Substitutions in an antibody Fv modelled against a putative gamma-glutamylcyclotransferase

The target was a putative gamma-glutamylcyclotransferase from Subdoligranulum sp. APC924/74. Its site centred on a loop with two adjacent glutamates, flanked by a helix and an arginine-bearing strand.

Target sequence: MNNRPVFVYGTLMTGQCADNRLEGAVFAGPARLDGYALYDLGRYPGIVAQPGGTVWGELWYTDDQTVEQMDLYEEEGSLYRRSPVRVLCGGTLREAEAYVYLHEVQGEPWTERWHAR

Starting Fv: VH: DVQLQESGPSLVKPSQTLSLTCSVTGDSISKRQWSWIRKFPGNRLEYMGYVSQDGDTYYNPSLKSRISITRDTSKNQYYLDLNSVTTEDTATYYCANRAGLYWGQGTLVTVSA VL: DIVLTQSPATLSVTPGNSVSLSCRASQSIKDYLHWYQQKSHESPRLLIKFASRLMSGIPSRFSGSGSGTDFTLSINSVETEDFGMYFCQQTKNNLWTFGGGTKLEIK

The predicted pose of the binder on its target:
Amino acid sequence: MNNRPVFVYGTLMTGQCADNRLEGAVFAGPARLDGYALYDLGRYPGIVAQPGGTVWGELWYTDDQTVEQMDLYEEEGSLYRRSPVRVLCGGTLREAEAYVYLHEVQGEPWTERWHAR
Amino acid sequence: DVQLQESGPSLVKPSQTLSLTCSVTGDSISKRQWSWIRKFPGNRLEYMGYVSQDGDTYYNPSLKSRISITRDTSKNQYYLDLNSVTTEDTATYYCANRAGLYWGQGTLVTVSA
Amino acid sequence: DIVLTQSPATLSVTPGNSVSLSCRASQSIKDYLHWYQQKSHESPRLLIKFASRLMSGIPSRFSGSGSGTDFTLSINSVETEDFGMYFCQQTKNNLWTFGGGTKLEIK
């Protein structure tokens, strides 16, 4: 049952190195998360709360089992925390969960959709 | 399925360096963060530190000048070195992923003259 | 250092009864509190993370509650496989600390 909305912004996005972890999920569309800023952390990005910030990503509907696998992949609890957010998708503000980075960030935030180098 | 196993000496003399290896199977160590935790007699647990996916380390300040955590991705192993041990370092040592989902069986290391 | 104080140190219970284990933090840790079980001759097993989130595969008779400084692990209708040590752990700051543990034993 695909009742778990997740907002992805990094390696889990369509065309990125871990996108196969959302196989079987329902793609809702491109999405925007306000109030957060995205930082490139080298091999992967992270988002942190930042007033005025914007993060570009995707909204997906998935299930409990996939969220459990995503938690393992993201090392939820140590590297990221799965946190409630609201995202703009298709002109509608939708409730979702996103992986928020738990450590300090440096440099300038990205202003566009993240991509691995 | 991810499995961890500690190996190393069970007896170390005071002032020597305690060196342990954690061998990991079922996953690449370059994909996760890896910790050492120890359990003293009397059941007190102490988080010793970790090595990140990128090779960065964090050490418990109480151990900062004595501890080193390193890894060898080609052998899929990571290591603990604890210098200048005393009998107060006698404990069961565990390797684990940082999120706490996968643990080794633990290895008792006794520090004794 | 954030100190976690667990009480009681030992809890004797007859199987089928319910118990609550306490963990108190020396300062607020919000909900960055996790519970582990360790049975004799076994490694620790993560039961609950973020105070109340039950890990997959852990029986529903386990539950966690609390935030800030006071936290509780509850076990409804204790079963014989539940006996052992229980530790709380905080991850609010970089120096992760554990509580002293509660031994759950058969009465």
């Amino acid at each position: 049952m695909n009742n778990r909305p997740v907002f992805v912004y990094g390696t889990l996005m369509t065309g990125q190195c871990a996108d196969n972890r959302l196989e079987g999920a329902v793609f809702a569309g491109p999405a925007r998360l306000d109030g957060y800023a995205l930082y490139d952390l080298g091999r992967y990005p992270g988002i942190v709360a930042q007033p005025g910030g914007t993060v570009w990503g995707e909204l997906w509907y998935t299930d409990d089992q996939t969220v459990e696998q995503m938690d393992l992949y993201e090392e939820e609890g140590s590297l990221y925390r799965r946190s409630p957010v609201r995202v703009l998708c298709g002109g509608t503000l939708r409730e979702a969960e996103a992986y928020v980075y738990l450590h300090e960030v440096q440099g300038e935030p990205w202003t566009e959709r993240w991509h691995a180098r | 399925d991810v499995q961890l196993q500690e190996s190393g000496p069970s007896l170390v003399k005071p002032s020597q360096t305690l060196s342990l290896t954690c061998s990991v199977t079922g996953d690449s160590i370059s994909k996760r963060q890896w910790s050492w935790i120890r359990k003293f007699p009397g059941n007190r647990l102490e988080y010793m530190g970790y090595v990140s996916q990128d090779g960065d380390t964090y050490y418990n300040p109480s151990l900062k000048s004595r501890i080193s955590i390193t890894r060898d991705t080609s052998k899929n192993q990571y290591y603990l070195d604890l210098n200048s041990v005393t009998t107060e370092d006698t404990a069961t040592y565990y390797c684990a992923n940082r999120a706490g989902l996968y643990w080794g069986q633990g290895t008792l290391v006794t520090v004794s003259a | 250092d954030i100190v976690l104080t667990q009480s009681p140190a030992t809890l004797s219970v007859t199987p089928g009864n319910s118990v609550s284990l306490s963990c108190r933090a020396s300062q607020s840790i919000k909900d960055y509190l996790h519970w582990y079980q360790q049975k004799s001759h076994e490694s620790p097993r993560l039961l609950i993370k973020f105070a109340s989130r039950l890990m997959s595969g852990i029986p529903s008779r386990f539950s966690g509650s609390g935030s800030g400084t006071d936290f509780t692990l509850s076990i409804n209708s204790v079963e014989t496989e539940d006996f052992g040590m229980y530790f709380c752990q905080q991850t609010k700051n970089n120096l992760w600390t554990f509580g002293g543990g509660t031994k759950l034993e058969i009465k």

All structures were computed, and outcomes reflect predictions about the interface, not affinity measurements. Numbering is sequential along each chain; binder residues are marked VH or VL, and unmarked residues belong to the target.

Initially, VH lay against Tyr44, Leu72, Glu75 and Ser78, while VL formed salt bridges with Glu76 and Arg81. This Fv was the first working design, and each variant was built from and compared with the working design of the time.

VH Lys31Leu/VL Phe50Leu was predicted to bind far worse. VH Lys31 had only grazed Glu75, whereas VL Phe50, in CDR-L2, had packed against Gly77 and Arg81. Leucine may have covered that surface poorly, but the variant could not be placed reliably, leaving the cause uncertain.

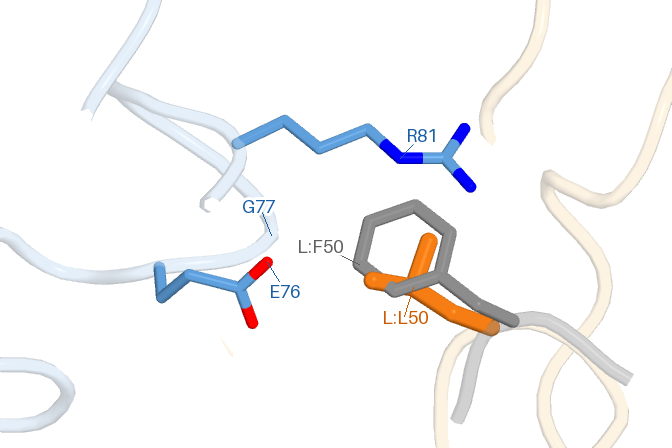
VL Phe50Leu laid onto the earlier pose near Glu76, Gly77 and Arg81, with the old side chain gray, the new one orange and target residues blue. In every panel, a dashed line is a polar contact in that particular model; the discussion ignores those that don't recur across predictions.

With VH Arg32His/Tyr102Asp, the modelled interface deteriorated sharply, and no dependable pose emerged. VH Arg32, in CDR-H1, had hydrogen-bonded to the Leu72 backbone and rested on Glu75, while VH Tyr102 had brushed Leu72. Histidine, shorter and mostly uncharged, probably could not replace arginine there, although the added aspartate may also have mattered.

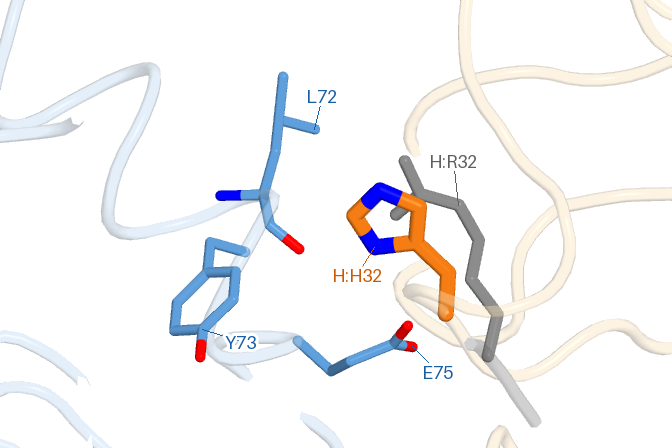
VH Arg32His with Leu72, Tyr73 and Glu75.

VH Leu101Phe/VL Phe50Arg was expected to hurt severely. The original residues had packed against Leu72 and against Gly77 and Arg81, respectively. No trustworthy complex was obtained, so crowding at Leu72 and repulsion from Arg81 remained only possibilities.

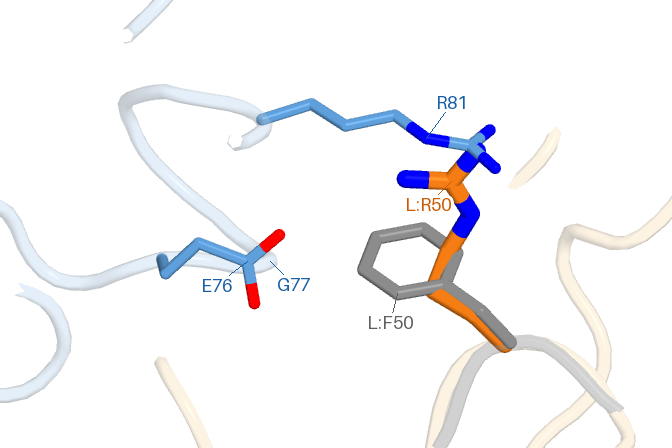
VL Phe50Arg laid onto the earlier pose beside Glu76, Gly77 and Arg81.

VH Gln33Glu/Arg98Ala was predicted to be strongly beneficial and became the working design. VH Gln33 had lain against Glu75; the glutamate hydrogen-bonded to Ser78, His103 and the Leu79 backbone, and packed on Leu79 and His103. In CDR-H3, VH Ala98 only skimmed Ser78, where the arginine had packed. VH Arg32 gained a salt bridge to Glu75 and VH Tyr50 met His103, although VH Asp54 lost its salt bridge to Arg43. Removing bulk may have let the loop settle against a good hydrogen-bond acceptor, but neither substitution was tested alone.

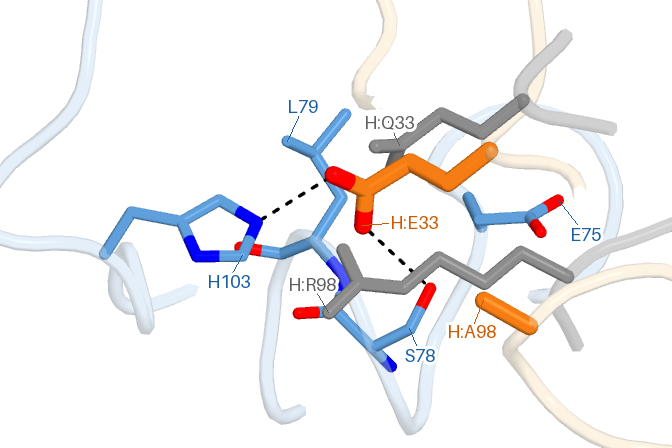
VH Gln33Glu/Arg98Ala with Glu75, Ser78, Leu79 and His103.

For VH Gln53Arg/VL Phe50Trp, the modelled interface improved, and both substitutions were carried forward. In CDR-H2, VH Arg53 kept the packing on Tyr44 and Leu79 but traded a hydrogen bond to Tyr44 for one to the Tyr73 backbone. VL Trp50 still covered Gly77 and Arg81, and added packing on Leu102 and a hydrogen bond to Glu76. Its larger ring and NH donor plausibly suited this partly polar surface.

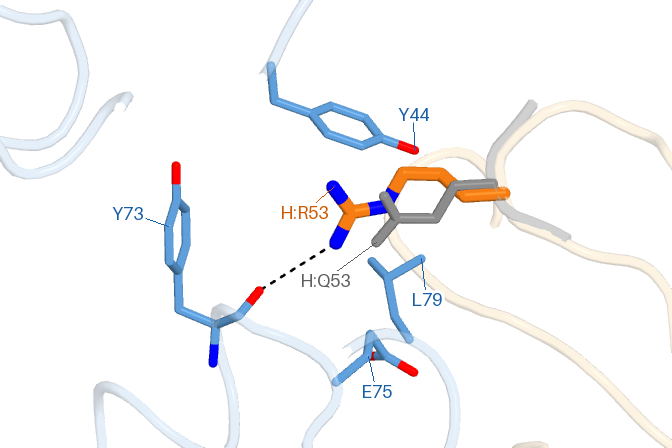
VH Gln53Arg among Tyr44, Tyr73, Glu75 and Leu79.

VH Asp54Gln/Leu101Ile/VL Trp96Arg was predicted to bind better and became the working design. VH Gln54 hydrogen-bonded to the Leu41 backbone instead of Tyr44, and VH Ile101 packed on Leu72, which the leucine by then hardly reached. In CDR-L3, VL Arg96 replaced packing on Ser78 with a hydrogen bond. VH Arg53 also gained a bond to Tyr80, and VH Asn97 one to Glu75, while VH Glu33 lost its backbone-mediated bonds to Glu75 and Leu79. The more positive charge may have suited the acidic loop, though the credit could not be divided.

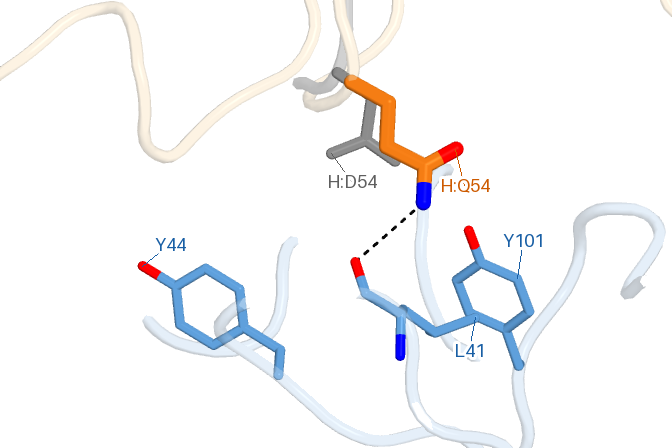
VH Asp54Gln near Leu41, Tyr44 and Tyr101.

VH Arg32Asn/VL Asn94Arg was predicted to be deleterious. VH Asn32 still rested on Glu75 but lacked the salt bridge and the bond to the Leu72 backbone, and the bonds to Leu41 and Tyr80 also disappeared. Neither residue at VL 94 made lasting target contact, which suggested that losing VH Arg32 was the main cost.

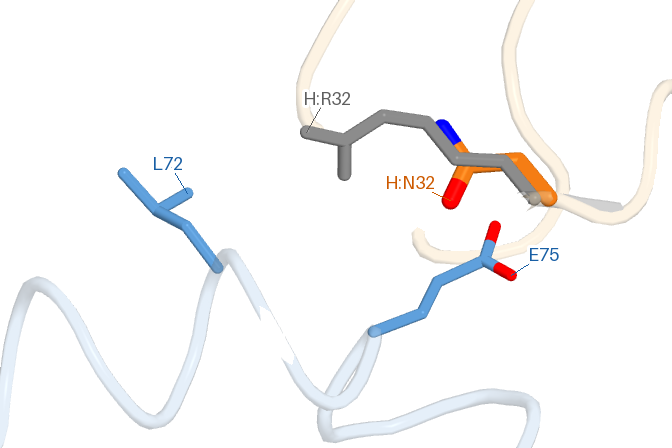
VH Arg32Asn beside Leu72 and Glu75.

VH Asn97Asp/Ala99Ser was predicted to be roughly neutral and was not retained. VH Ser99 packed on Glu75 as the alanine had, while VH Asp97 replaced a hydrogen bond to Glu75 with a nearby like charge. The VH Arg32 salt bridge was also lost. These contacts did not explain the unchanged outcome.

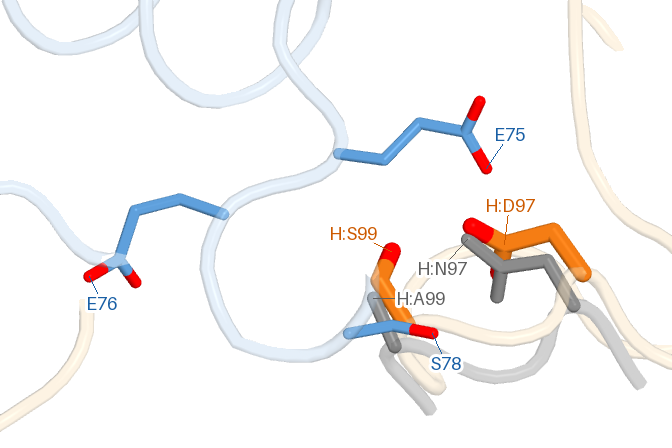
VH Asn97Asp/Ala99Ser with Glu75, Glu76 and Ser78.

VL Asp31Ser/Arg96Ser was expected to hurt greatly. In CDR-L1, the salt bridge from VL Asp31 to Arg81 was reduced to a hydrogen bond, and VL Ser96 no longer held Ser78. The pose shifted, perhaps because both anchors had weakened together.

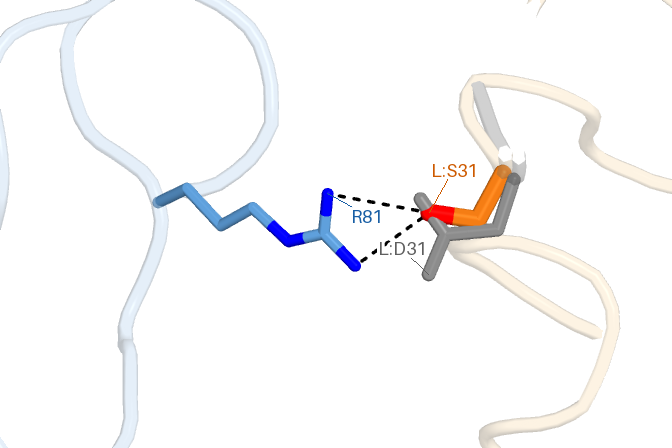
VL Asp31Ser beside Arg81.

With VH Asn97Asp/Tyr102Asp/VL Asp31Glu, predicted binding was much worse. Neither new aspartate kept steady target contact, and VH Arg32 lost its polar links to Leu72 and Glu75. VL Glu31 preserved the charge but scarcely reached Arg81, suggesting that side-chain length mattered. Because VH Asn97Asp had been tolerated alongside VH Ala99Ser, the other substitutions were likelier causes.

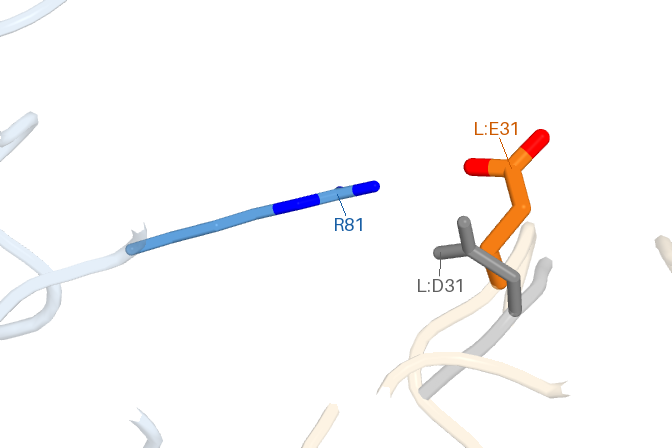
VL Asp31Glu beside Arg81.

VH Glu33Ser/VL Arg53Thr was predicted to bind worse. VH Ser33 bonded to Glu75, giving up the contacts with Ser78, Leu79 and His103. VL Arg53, despite lying near the positive Arg81 and Arg82, had formed a salt bridge with Glu76 and a hydrogen bond to the Arg82 backbone; threonine kept neither. Both replacements were probably too short to reach the former partners.

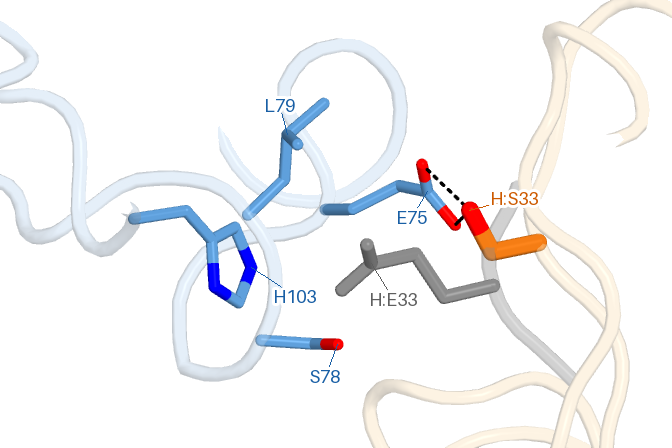
VH Glu33Ser with Glu75, Ser78, Leu79 and His103.

VL Asp31Val/Arg53Asp was predicted to be strongly deleterious. Valine could not form the salt bridge to Arg81, and VL Asp53 made no persistent contact. VL Lys49 also lost its bond to the Glu76 backbone. An acid might have seemed suited to the neighbouring arginines, but pairing with Glu76 appeared more useful.

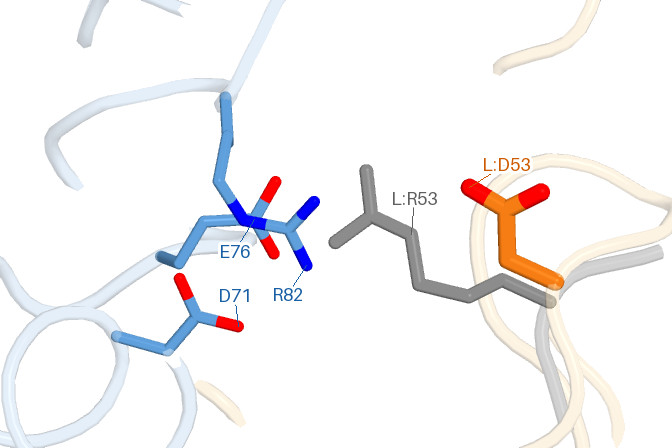
VL Arg53Asp near Asp71, Glu76 and Arg82.

For VH Glu33Lys/VL Arg53Lys, the modelled interface deteriorated markedly. The Fv adopted a different pose, with VH Lys33 pairing with Glu23 and VL Lys53 lying on Gln65, in place of their former contacts along the loop and strand. Charge reversal at VH 33 was the more drastic change, but its effect was not isolated.

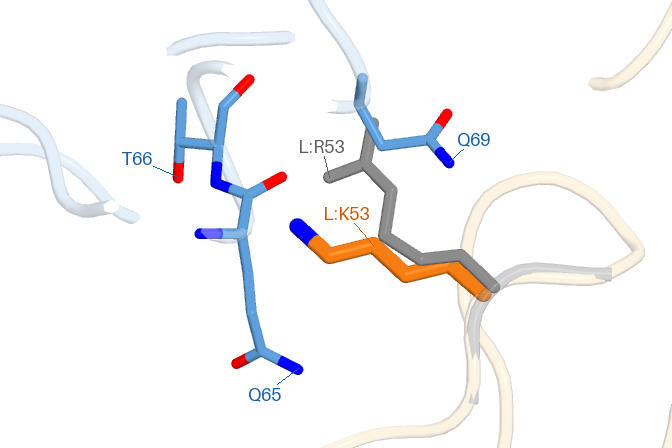
VL Arg53Lys near Gln65, Thr66 and Gln69, with the old binder laid onto the new pose.

VH Ala99Gly/VL Trp50Tyr/Arg96Gln was predicted to bind far worse. The replaced residues had contacted Glu75, the surface from Glu76 to Leu102, and Ser78, respectively. Glycine may have loosened CDR-H3 and tyrosine offered a smaller ring, but without a credible pose neither explanation could be checked.

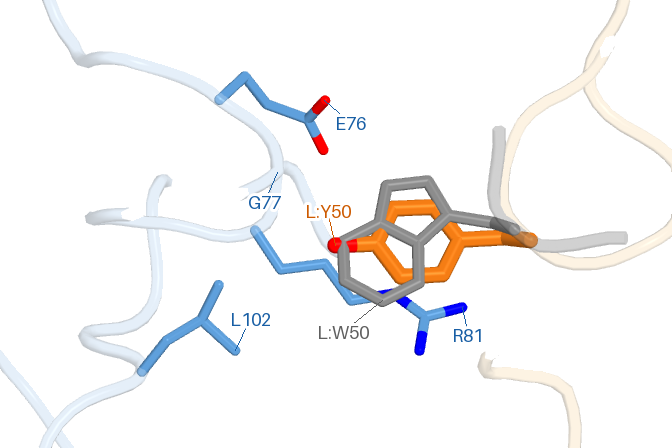
VL Trp50Tyr with Glu76, Gly77, Arg81 and Leu102.

VH Ala98Thr/VL Arg96Gln was expected to hurt. VH Thr98 packed on Ser78 more than the alanine had, yet Ser78 lost its hydrogen bonds from both VL 96 and VH Glu33. Extra bulk may have disturbed this arrangement, or glutamine may simply have been too short.

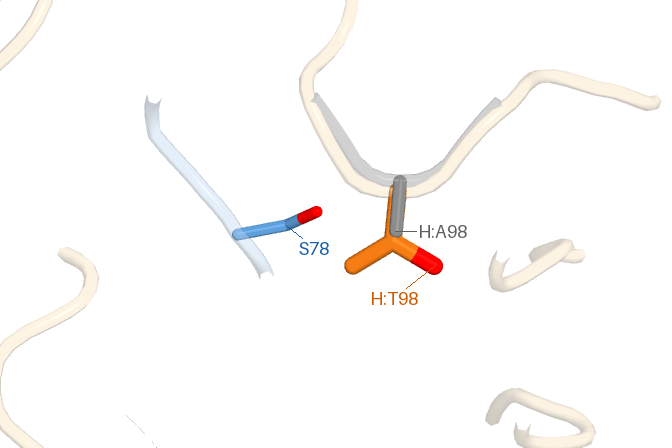
VH Ala98Thr beside Ser78.

The best design overall carried VH Gln33Glu/Gln53Arg/Asp54Gln/Arg98Ala/Leu101Ile and VL Phe50Trp/Trp96Arg. It was predicted to bind far better than the starting Fv, with a confidently modelled interface.

Final Fv: VH: DVQLQESGPSLVKPSQTLSLTCSVTGDSISKREWSWIRKFPGNRLEYMGYVSRQGDTYYNPSLKSRISITRDTSKNQYYLDLNSVTTEDTATYYCANAAGIYWGQGTLVTVSA VL: DIVLTQSPATLSVTPGNSVSLSCRASQSIKDYLHWYQQKSHESPRLLIKWASRLMSGIPSRFSGSGSGTDFTLSINSVETEDFGMYFCQQTKNNLRTFGGGTKLEIK

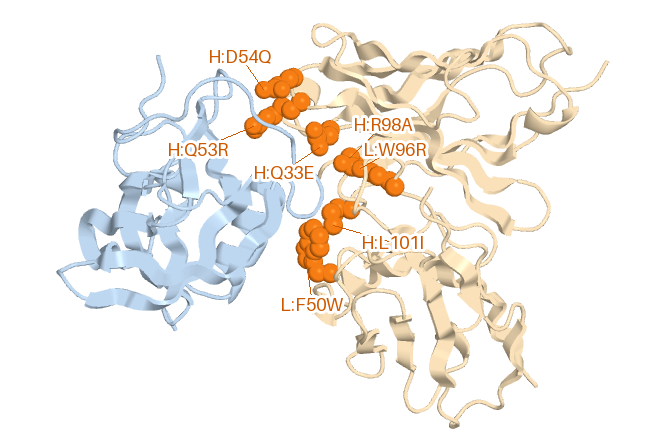
The final complex, with the target pale blue, the binder pale orange and side chains differing from the start as orange spheres.

Although substitutions were tested only in combination, the predictions favored meeting the acidic loop with long basic side chains: VH Arg32 at Glu75, and VL Lys49 and VL Arg53 at Glu76. They favored VH Glu33 and VL Arg96 bonding to Ser78, a small residue at VH 98, and aspartate at VL 31 opposite Arg81. Packing came from VL Trp50 over Gly77, Arg81 and Leu102, VH Ile101 on Leu72, and VH Arg53 on Tyr44 and Leu79, with VH Gln54 bonding to the Leu41 backbone. They disfavored variants that shortened the arginines at VH 32, VL 53 or VL 96, replaced VH Glu33 or VL Asp31, put leucine, arginine or tyrosine at VL 50, or placed aspartate at VH 102.